# Shaping a minibinder for a YokE-like PH domain

The target is a YokE-like PH domain-containing protein from Bacillota. Its binding site consists mostly of beta strands, bordered by loops and helical residues, and mixes aromatic, aliphatic and charged side chains.

Target sequence: MSLIAQHPYIKIERKVTSIEQYDIEHQRVIYLYTDKVVTQNRVFPMDDVMDFSFRKIADKGGILYLHTLKGVYTYTVKSSPEAFISAYRAYFK

The starting design, a 93-residue minibinder: DDPPEVNIDLPSGVYERAAREVFARFPEVDVEAVIREMRRRARGGRLTVRYLHEALYTVYLRQIRGLSRRERRRLKPIMVEIMRRIFELILEQ

Predicted starting complex, target first:
Amino acid sequence: MSLIAQHPYIKIERKVTSIEQYDIEHQRVIYLYTDKVVTQNRVFPMDDVMDFSFRKIADKGGILYLHTLKGVYTYTVKSSPEAFISAYRAYFK
Amino acid sequence: DDPPEVNIDLPSGVYERAAREVFARFPEVDVEAVIREMRRRARGGRLTVRYLHEALYTVYLRQIRGLSRRERRRLKPIMVEIMRRIFELILEQ
Repeated sequence: MSLIAQHPYIKIERKVTSIEQYDIEHQRVIYLYTDKVVTQNRVFPMDDVMDFSFRKIADKGGILYLHTLKGVYTYTVKSSPEAFISAYRAYFK
Repeated sequence: DDPPEVNIDLPSGVYERAAREVFARFPEVDVEAVIREMRRRARGGRLTVRYLHEALYTVYLRQIRGLSRRERRRLKPIMVEIMRRIFELILEQ
């Protein structure tokens, strides 16, 4: 199965101790294949994938939404995923 | 850890109004069935994006039952557009 596109996203893990709270950024990638979408810990069969959308929050970044038959999943992105979304729509719509 | 579900908790009437507004442009889908499924899932008169998706998914599965492959291919992009448009309206709240 061929890789069509990919886009970097981050996962923010909040750490809380008795004296402080801080965030750890994990660097991750969402992959678009011909038959699936693959993230760090999940594989979405393409039959379940309905669309992607993007909500800009900062100058270049924001939230990438993956719409599936079973829910919406979010991916925090630091750069615009419009090329990734366009690749999906060109190939599957 | 991965991925976080979107949780936009609003009075069910907000979700119902958004659905009716979008479905006016898409008579192929039974909006009253979707509203009924939303109401069945409402908790304390409130809904979330998850319950919207479950309602849409439930109606979608019923509608494709017994449809030909060609008819299913025609309906899927309509349901995708509906879900995306409702979600966009909810984000504007």

Every structure and outcome here is computed rather than measured, with binding judged by scoring the interfaces of predicted complexes. Each mutant is built on and compared with the baseline, the best design so far.

## 1. Pro3 and Glu5

What do tryptophan in place of Pro3 and methionine in place of Glu5 do in the binder's N-terminal loop?

Result: The mutant ranks lower, and the starting design stays. Both new side chains offer more hydrophobic surface, but neither design can be placed reliably on the target, so contacts cannot explain the difference.

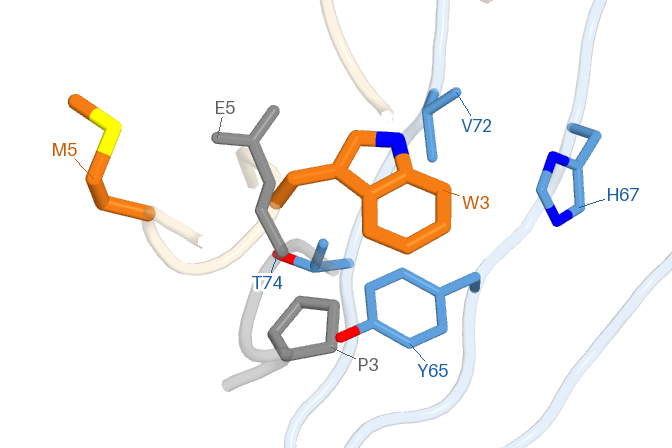
Trp3 and Met5 near target Tyr65, His67, Val72 and Thr74, with the old binder overlaid on the new pose (old side chains gray, new ones orange, target residues blue). Here and below, any dashes link polar atoms that lie close in one sampled model; the text counts only contacts that most of the models share.

## 2. Asp1 and Pro3

How does the binder fare with asparagine in place of Asp1 and aspartate in place of Pro3?

Result: Predicted affinity rises sharply, making this the baseline. The binder now has a well-defined position. Its Asp3 hydrogen-bonds to target Thr39 and Tyr75 and rests against Arg42, Tyr73 and Tyr75, while Asn1 only grazes target Lys11. The contacts point toward Asp3, though this pair cannot separate the two effects.

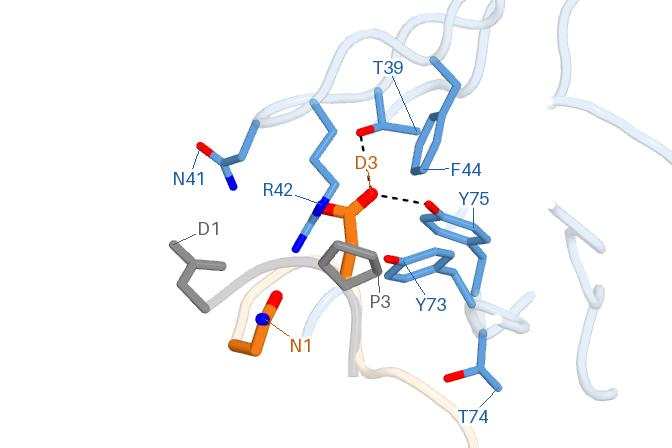
The Asn1 and Asp3 substitutions, with target Thr39, Arg42, Tyr73 and Tyr75.

## 3. Glu5 and Tyr57

What follows from phenylalanine in place of Glu5 and asparagine in place of Tyr57?

Result: This pair is far inferior by the score and is dropped. In the baseline, loop residue Glu5 lies against target Tyr73, and Tyr57 in helix 3 meets target Leu69. The mutant no longer docks convincingly, and either substitution could be responsible.

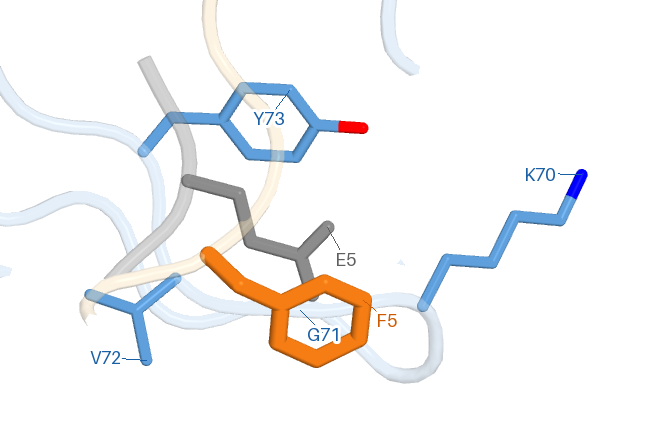
Phenylalanine in place of Glu5, with target Lys70, Gly71, Val72 and Tyr73.

## 4. Tyr57

What about glycine in place of Tyr57, on its own?

Result: It ranks far higher and is carried forward. Glycine keeps little of tyrosine's contact with target Leu69, but binder Leu61 now reaches that residue, and binder Tyr60 reaches target Met50. Binder Arg50 and Met83 lose their packing against target Lys70 and His67, respectively. Removing the ring plausibly lets helix 3 settle onto the hydrophobic Met50 and Leu69 patch.

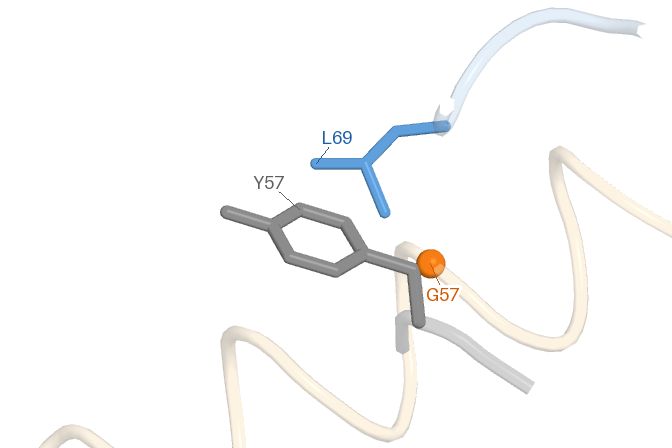
Glycine in place of Tyr57, beside target Leu69.

## 5. Arg84

How does helix 4 respond to glutamate in place of Arg84?

Result: The charge reversal is predicted to weaken binding, so arginine stays. Arg84 forms a salt bridge with target Asp51, despite lying near the positive target Arg89. Glutamate instead puts two negative charges together. That repulsion probably outweighs the new contacts binder Lys76 makes with target Met50 and Tyr88.

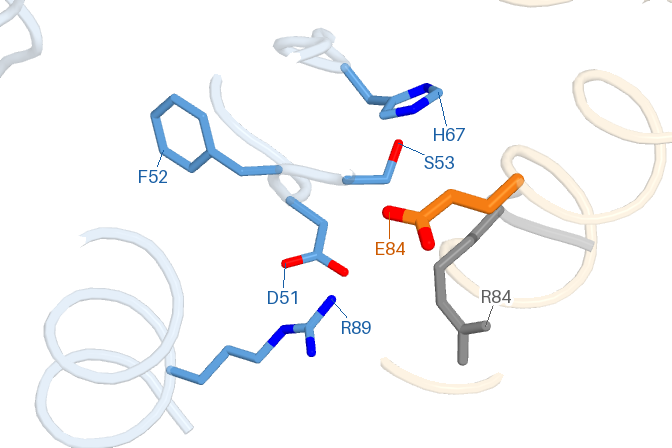
Glutamate in place of Arg84, with target Asp51, His67 and Arg89.

## 6. Leu61

Does methionine in place of Leu61 make a difference?

Result: It is computed to be unfavorable, and leucine remains. Both side chains reach from helix 3 to target Leu69, so the contacts offer no clear explanation. Methionine's greater flexibility may make it costlier to hold in place.

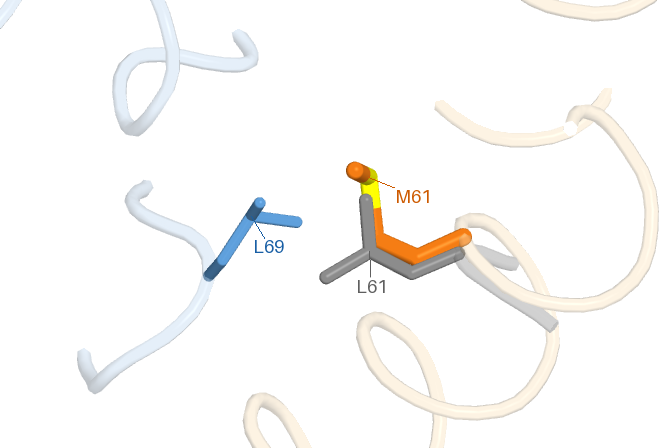
Methionine in place of Leu61, beside target Leu69.

## 7. Asp3

What happens with valine in place of Asp3?

Result: Predicted affinity falls steeply, and aspartate is retained. Valine's side chain cannot hydrogen-bond to target Thr39 or Tyr75, and it only brushes Tyr73 and Tyr75. Binder Pro4 also loses its backbone hydrogen bond with target Thr74, and packing is lost at target Val72 and Met50. Gains elsewhere, including hydrogen bonds from binder Asp2 to target Tyr9 and Thr39, do not compensate. Asp3 appears to anchor the loop.

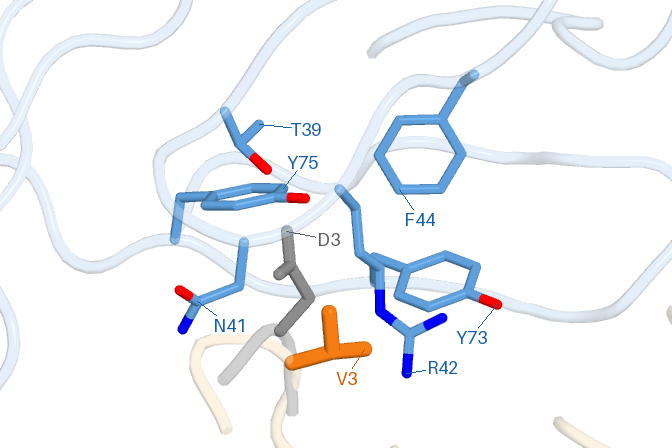
Valine in place of Asp3, with target Thr39, Arg42, Tyr73 and Tyr75.

## 8. Tyr60

Where does histidine in place of Tyr60 rank?

Result: Far lower, leaving the baseline as it is. Tyrosine extends from helix 3 to target Met50, whereas the smaller, more polar histidine finds no lasting partner. Binder Leu61 also loses target Leu69, suggesting that Tyr60 helps seat this stretch of helix.

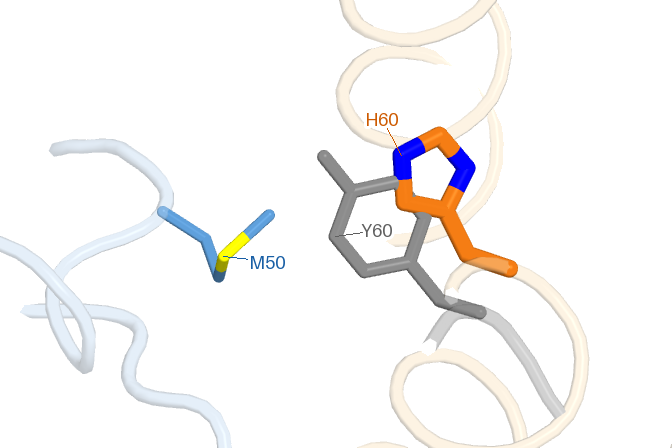
Histidine in place of Tyr60, with target Met50.

## 9. Glu54

What is the effect of tyrosine in place of Glu54?

Result: It is strongly unfavorable in the computation and is set aside. Glu54, in helix 3, only skims target Leu69 and Lys70. Tyrosine leans on Lys70, but binder Tyr60 loses target Met50. A bulky ring at the edge may displace a more valuable contact.

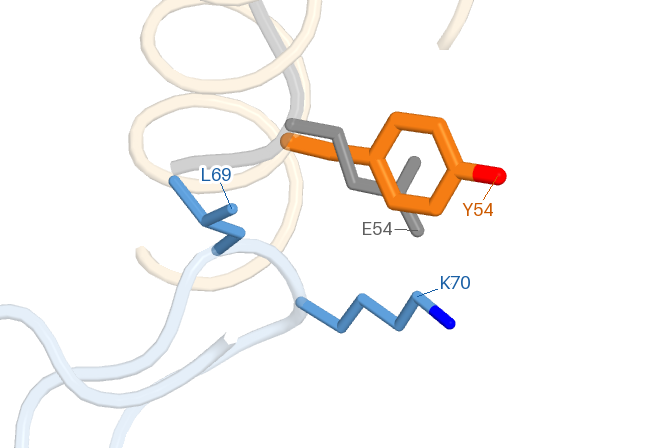
Tyrosine in place of Glu54, beside target Leu69 and Lys70.

## 10. Val80

How does glycine in place of Val80 compare?

Result: It is predicted to strengthen binding and joins the baseline. Valine in helix 4 sits against target Met50 and Asp51, which glycine hardly reaches. In exchange, binder Lys76 hydrogen-bonds to the backbone of target Met46 and Val49, and binder Tyr60 adds target Leu69. Glycine usually destabilizes helices, but here the room it leaves seems to let neighbors fit more closely.

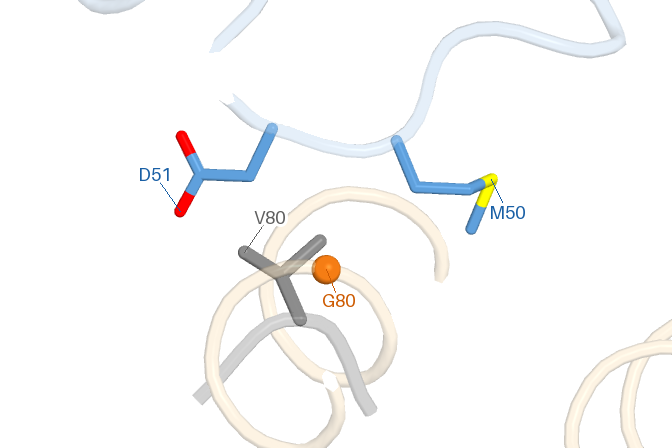
Glycine in place of Val80, beside target Met50 and Asp51.

## 11. Arg50

What does leucine in place of Arg50 do in helix 3?

Result: The mutant ranks much lower and is not kept. Both side chains make only glancing contact with target Lys70 and Gly71, and binder His53 gains packing against target His67. These contacts do not account for so large a drop.

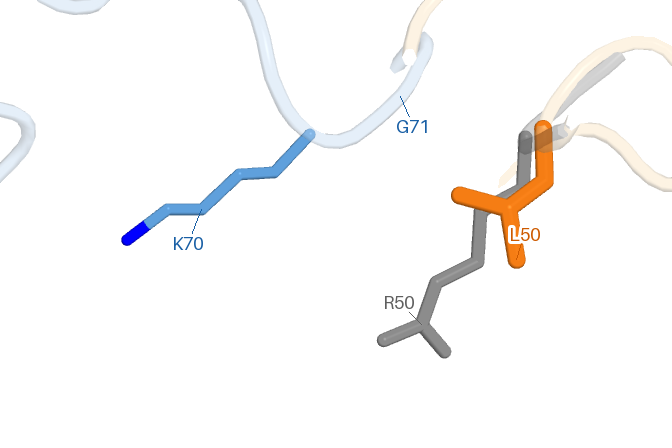
Leucine in place of binder Arg50, near target Lys70 and Gly71.

## 12. Glu54

How does tryptophan in place of Glu54 fare?

Result: It is predicted to weaken binding greatly, so glutamate stays. Tryptophan turns a faint contact with target Lys70 into packing and a hydrogen bond to its backbone, and binder His53 packs against target His67. However, binder Met83 loses target Leu69. As with tyrosine, a large ring here appears to disturb the hydrophobic patch.

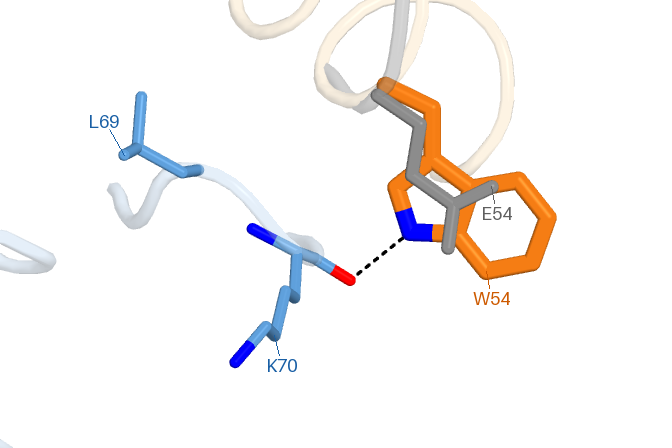
Tryptophan in place of Glu54, beside target Leu69 and Lys70.

## 13. Tyr60 and Met83

What comes of phenylalanine in place of Tyr60 together with isoleucine in place of Met83?

Result: Predicted affinity falls a long way, and neither is adopted. The original residues, on helices 3 and 4, each span target Met50 and Leu69. Their replacements hold only Met50, although binder Arg84 gains target His67. Shorter reach is a likely cause, but the cost cannot be assigned to either substitution alone.

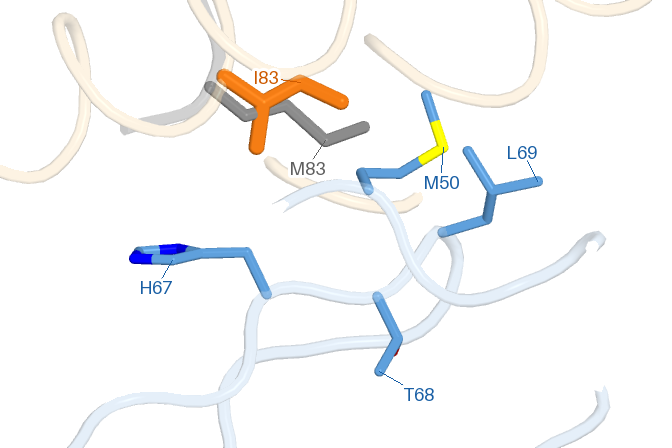
Isoleucine in place of Met83, with target Met50, His67 and Leu69.

## 14. Glu54

And isoleucine in place of Glu54?

Result: The ranking is essentially unchanged, and the baseline keeps glutamate. Isoleucine makes fuller contact with target Lys70, without the losses seen with the aromatic rings. A moderately sized side chain seems tolerated, but the extra packing brings no evident reward.

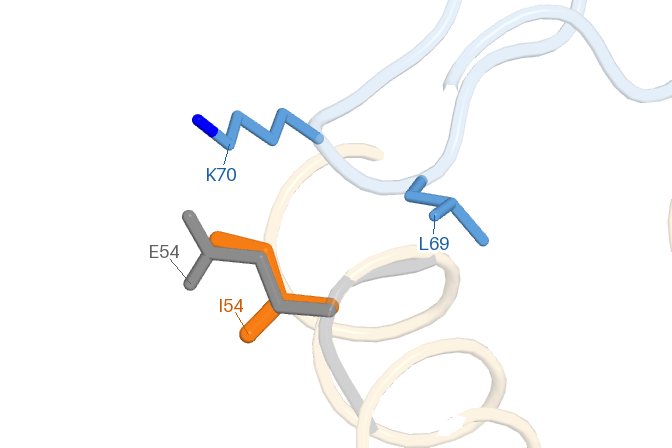
Isoleucine in place of Glu54, beside target Leu69 and Lys70.

## 15. His53

What does methionine in place of His53 do in helix 3?

Result: The two designs are about level by the score, so histidine remains. Both side chains lie against target Gly71 and Val72. Methionine trades the hydrogen bond to target His67 for packing, and binder Arg84 is no longer near the like charge of target Lys93. Filling this space may matter more than the hydrogen bond.

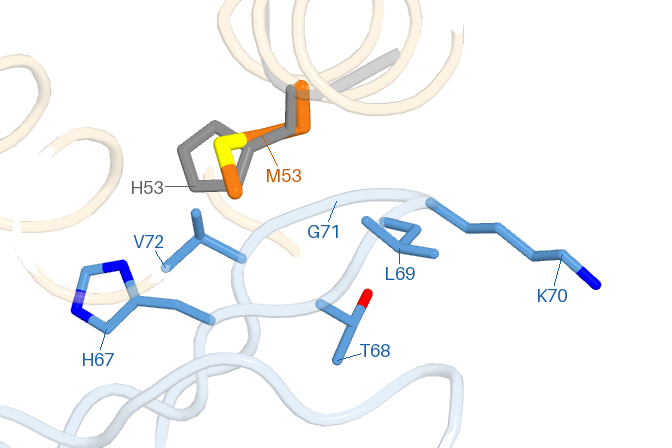
Methionine in place of His53, with target His67, Gly71 and Val72.

## 16. Val6 and Arg84

What happens with tyrosine in place of Val6 and lysine in place of Arg84?

Result: The mutant is inferior by the score and is discarded. In the loop, Tyr6 preserves valine's packing with target Tyr65 and Val72 and its backbone hydrogen bond to Val72. Lys84 loses the salt bridge to target Asp51 while staying near target Arg89. Binder Glu81 also approaches the like-charged Asp51, and binder Tyr60 loses target Leu69. Poorer charge pairing would fit the glutamate result at position 84, though Tyr6 may contribute.

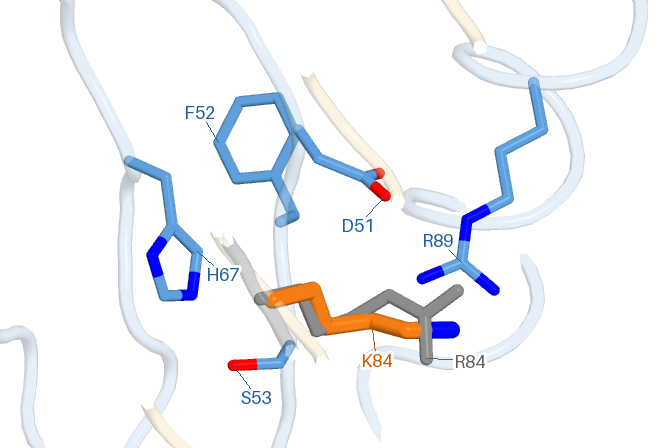
Lysine in place of Arg84, with target Asp51, Ser53 and Arg89.

## The best design

Mutant 10 is the overall best, ranking far above the start with a confidently predicted interface. It carries asparagine in place of Asp1, aspartate in place of Pro3, and glycine in place of both Tyr57 and Val80.

Final sequence: NDDPEVNIDLPSGVYERAAREVFARFPEVDVEAVIREMRRRARGGRLTVRYLHEALGTVYLRQIRGLSRRERRRLKPIMGEIMRRIFELILEQ

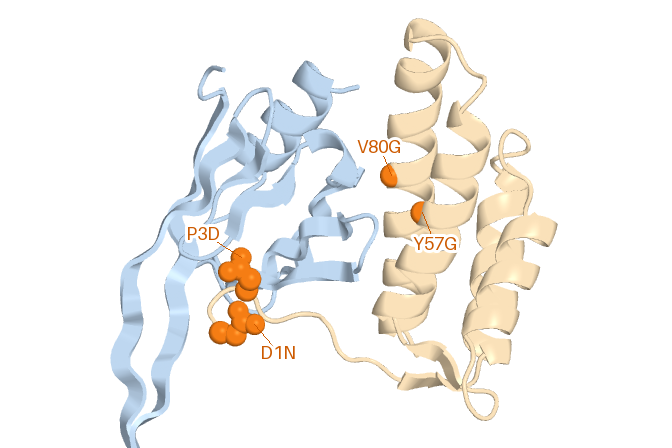
The whole final complex, with the target pale blue, the binder pale orange and side chains that differ from the start as orange spheres.

## What this target wants from a binder

The predictions favor an N-terminal loop secured by hydrogen bonds. Aspartate at position 3 suits the hydroxyls of target Thr39 and Tyr75 and the nearby positive Arg42, while the backbones of binder Pro4 and Val6 pair with target Thr74 and Val72.

On the helices, they favor hydrophobic side chains that cover target Met50 and Leu69: tyrosine at 60, leucine at 61 and methionine at 83. Glycine at 57 and 80 appears to make room for that fit. Arginine at 84 supplies a salt bridge to target Asp51, and position 53 accepts histidine or methionine.

The predictions argue against valine at 3, leucine at 50, large aromatic rings at 54, histidine at 60, methionine at 61 and a negative charge at 84. Above all, they disfavor new contacts at the edge that come at the expense of covering target Met50 and Leu69.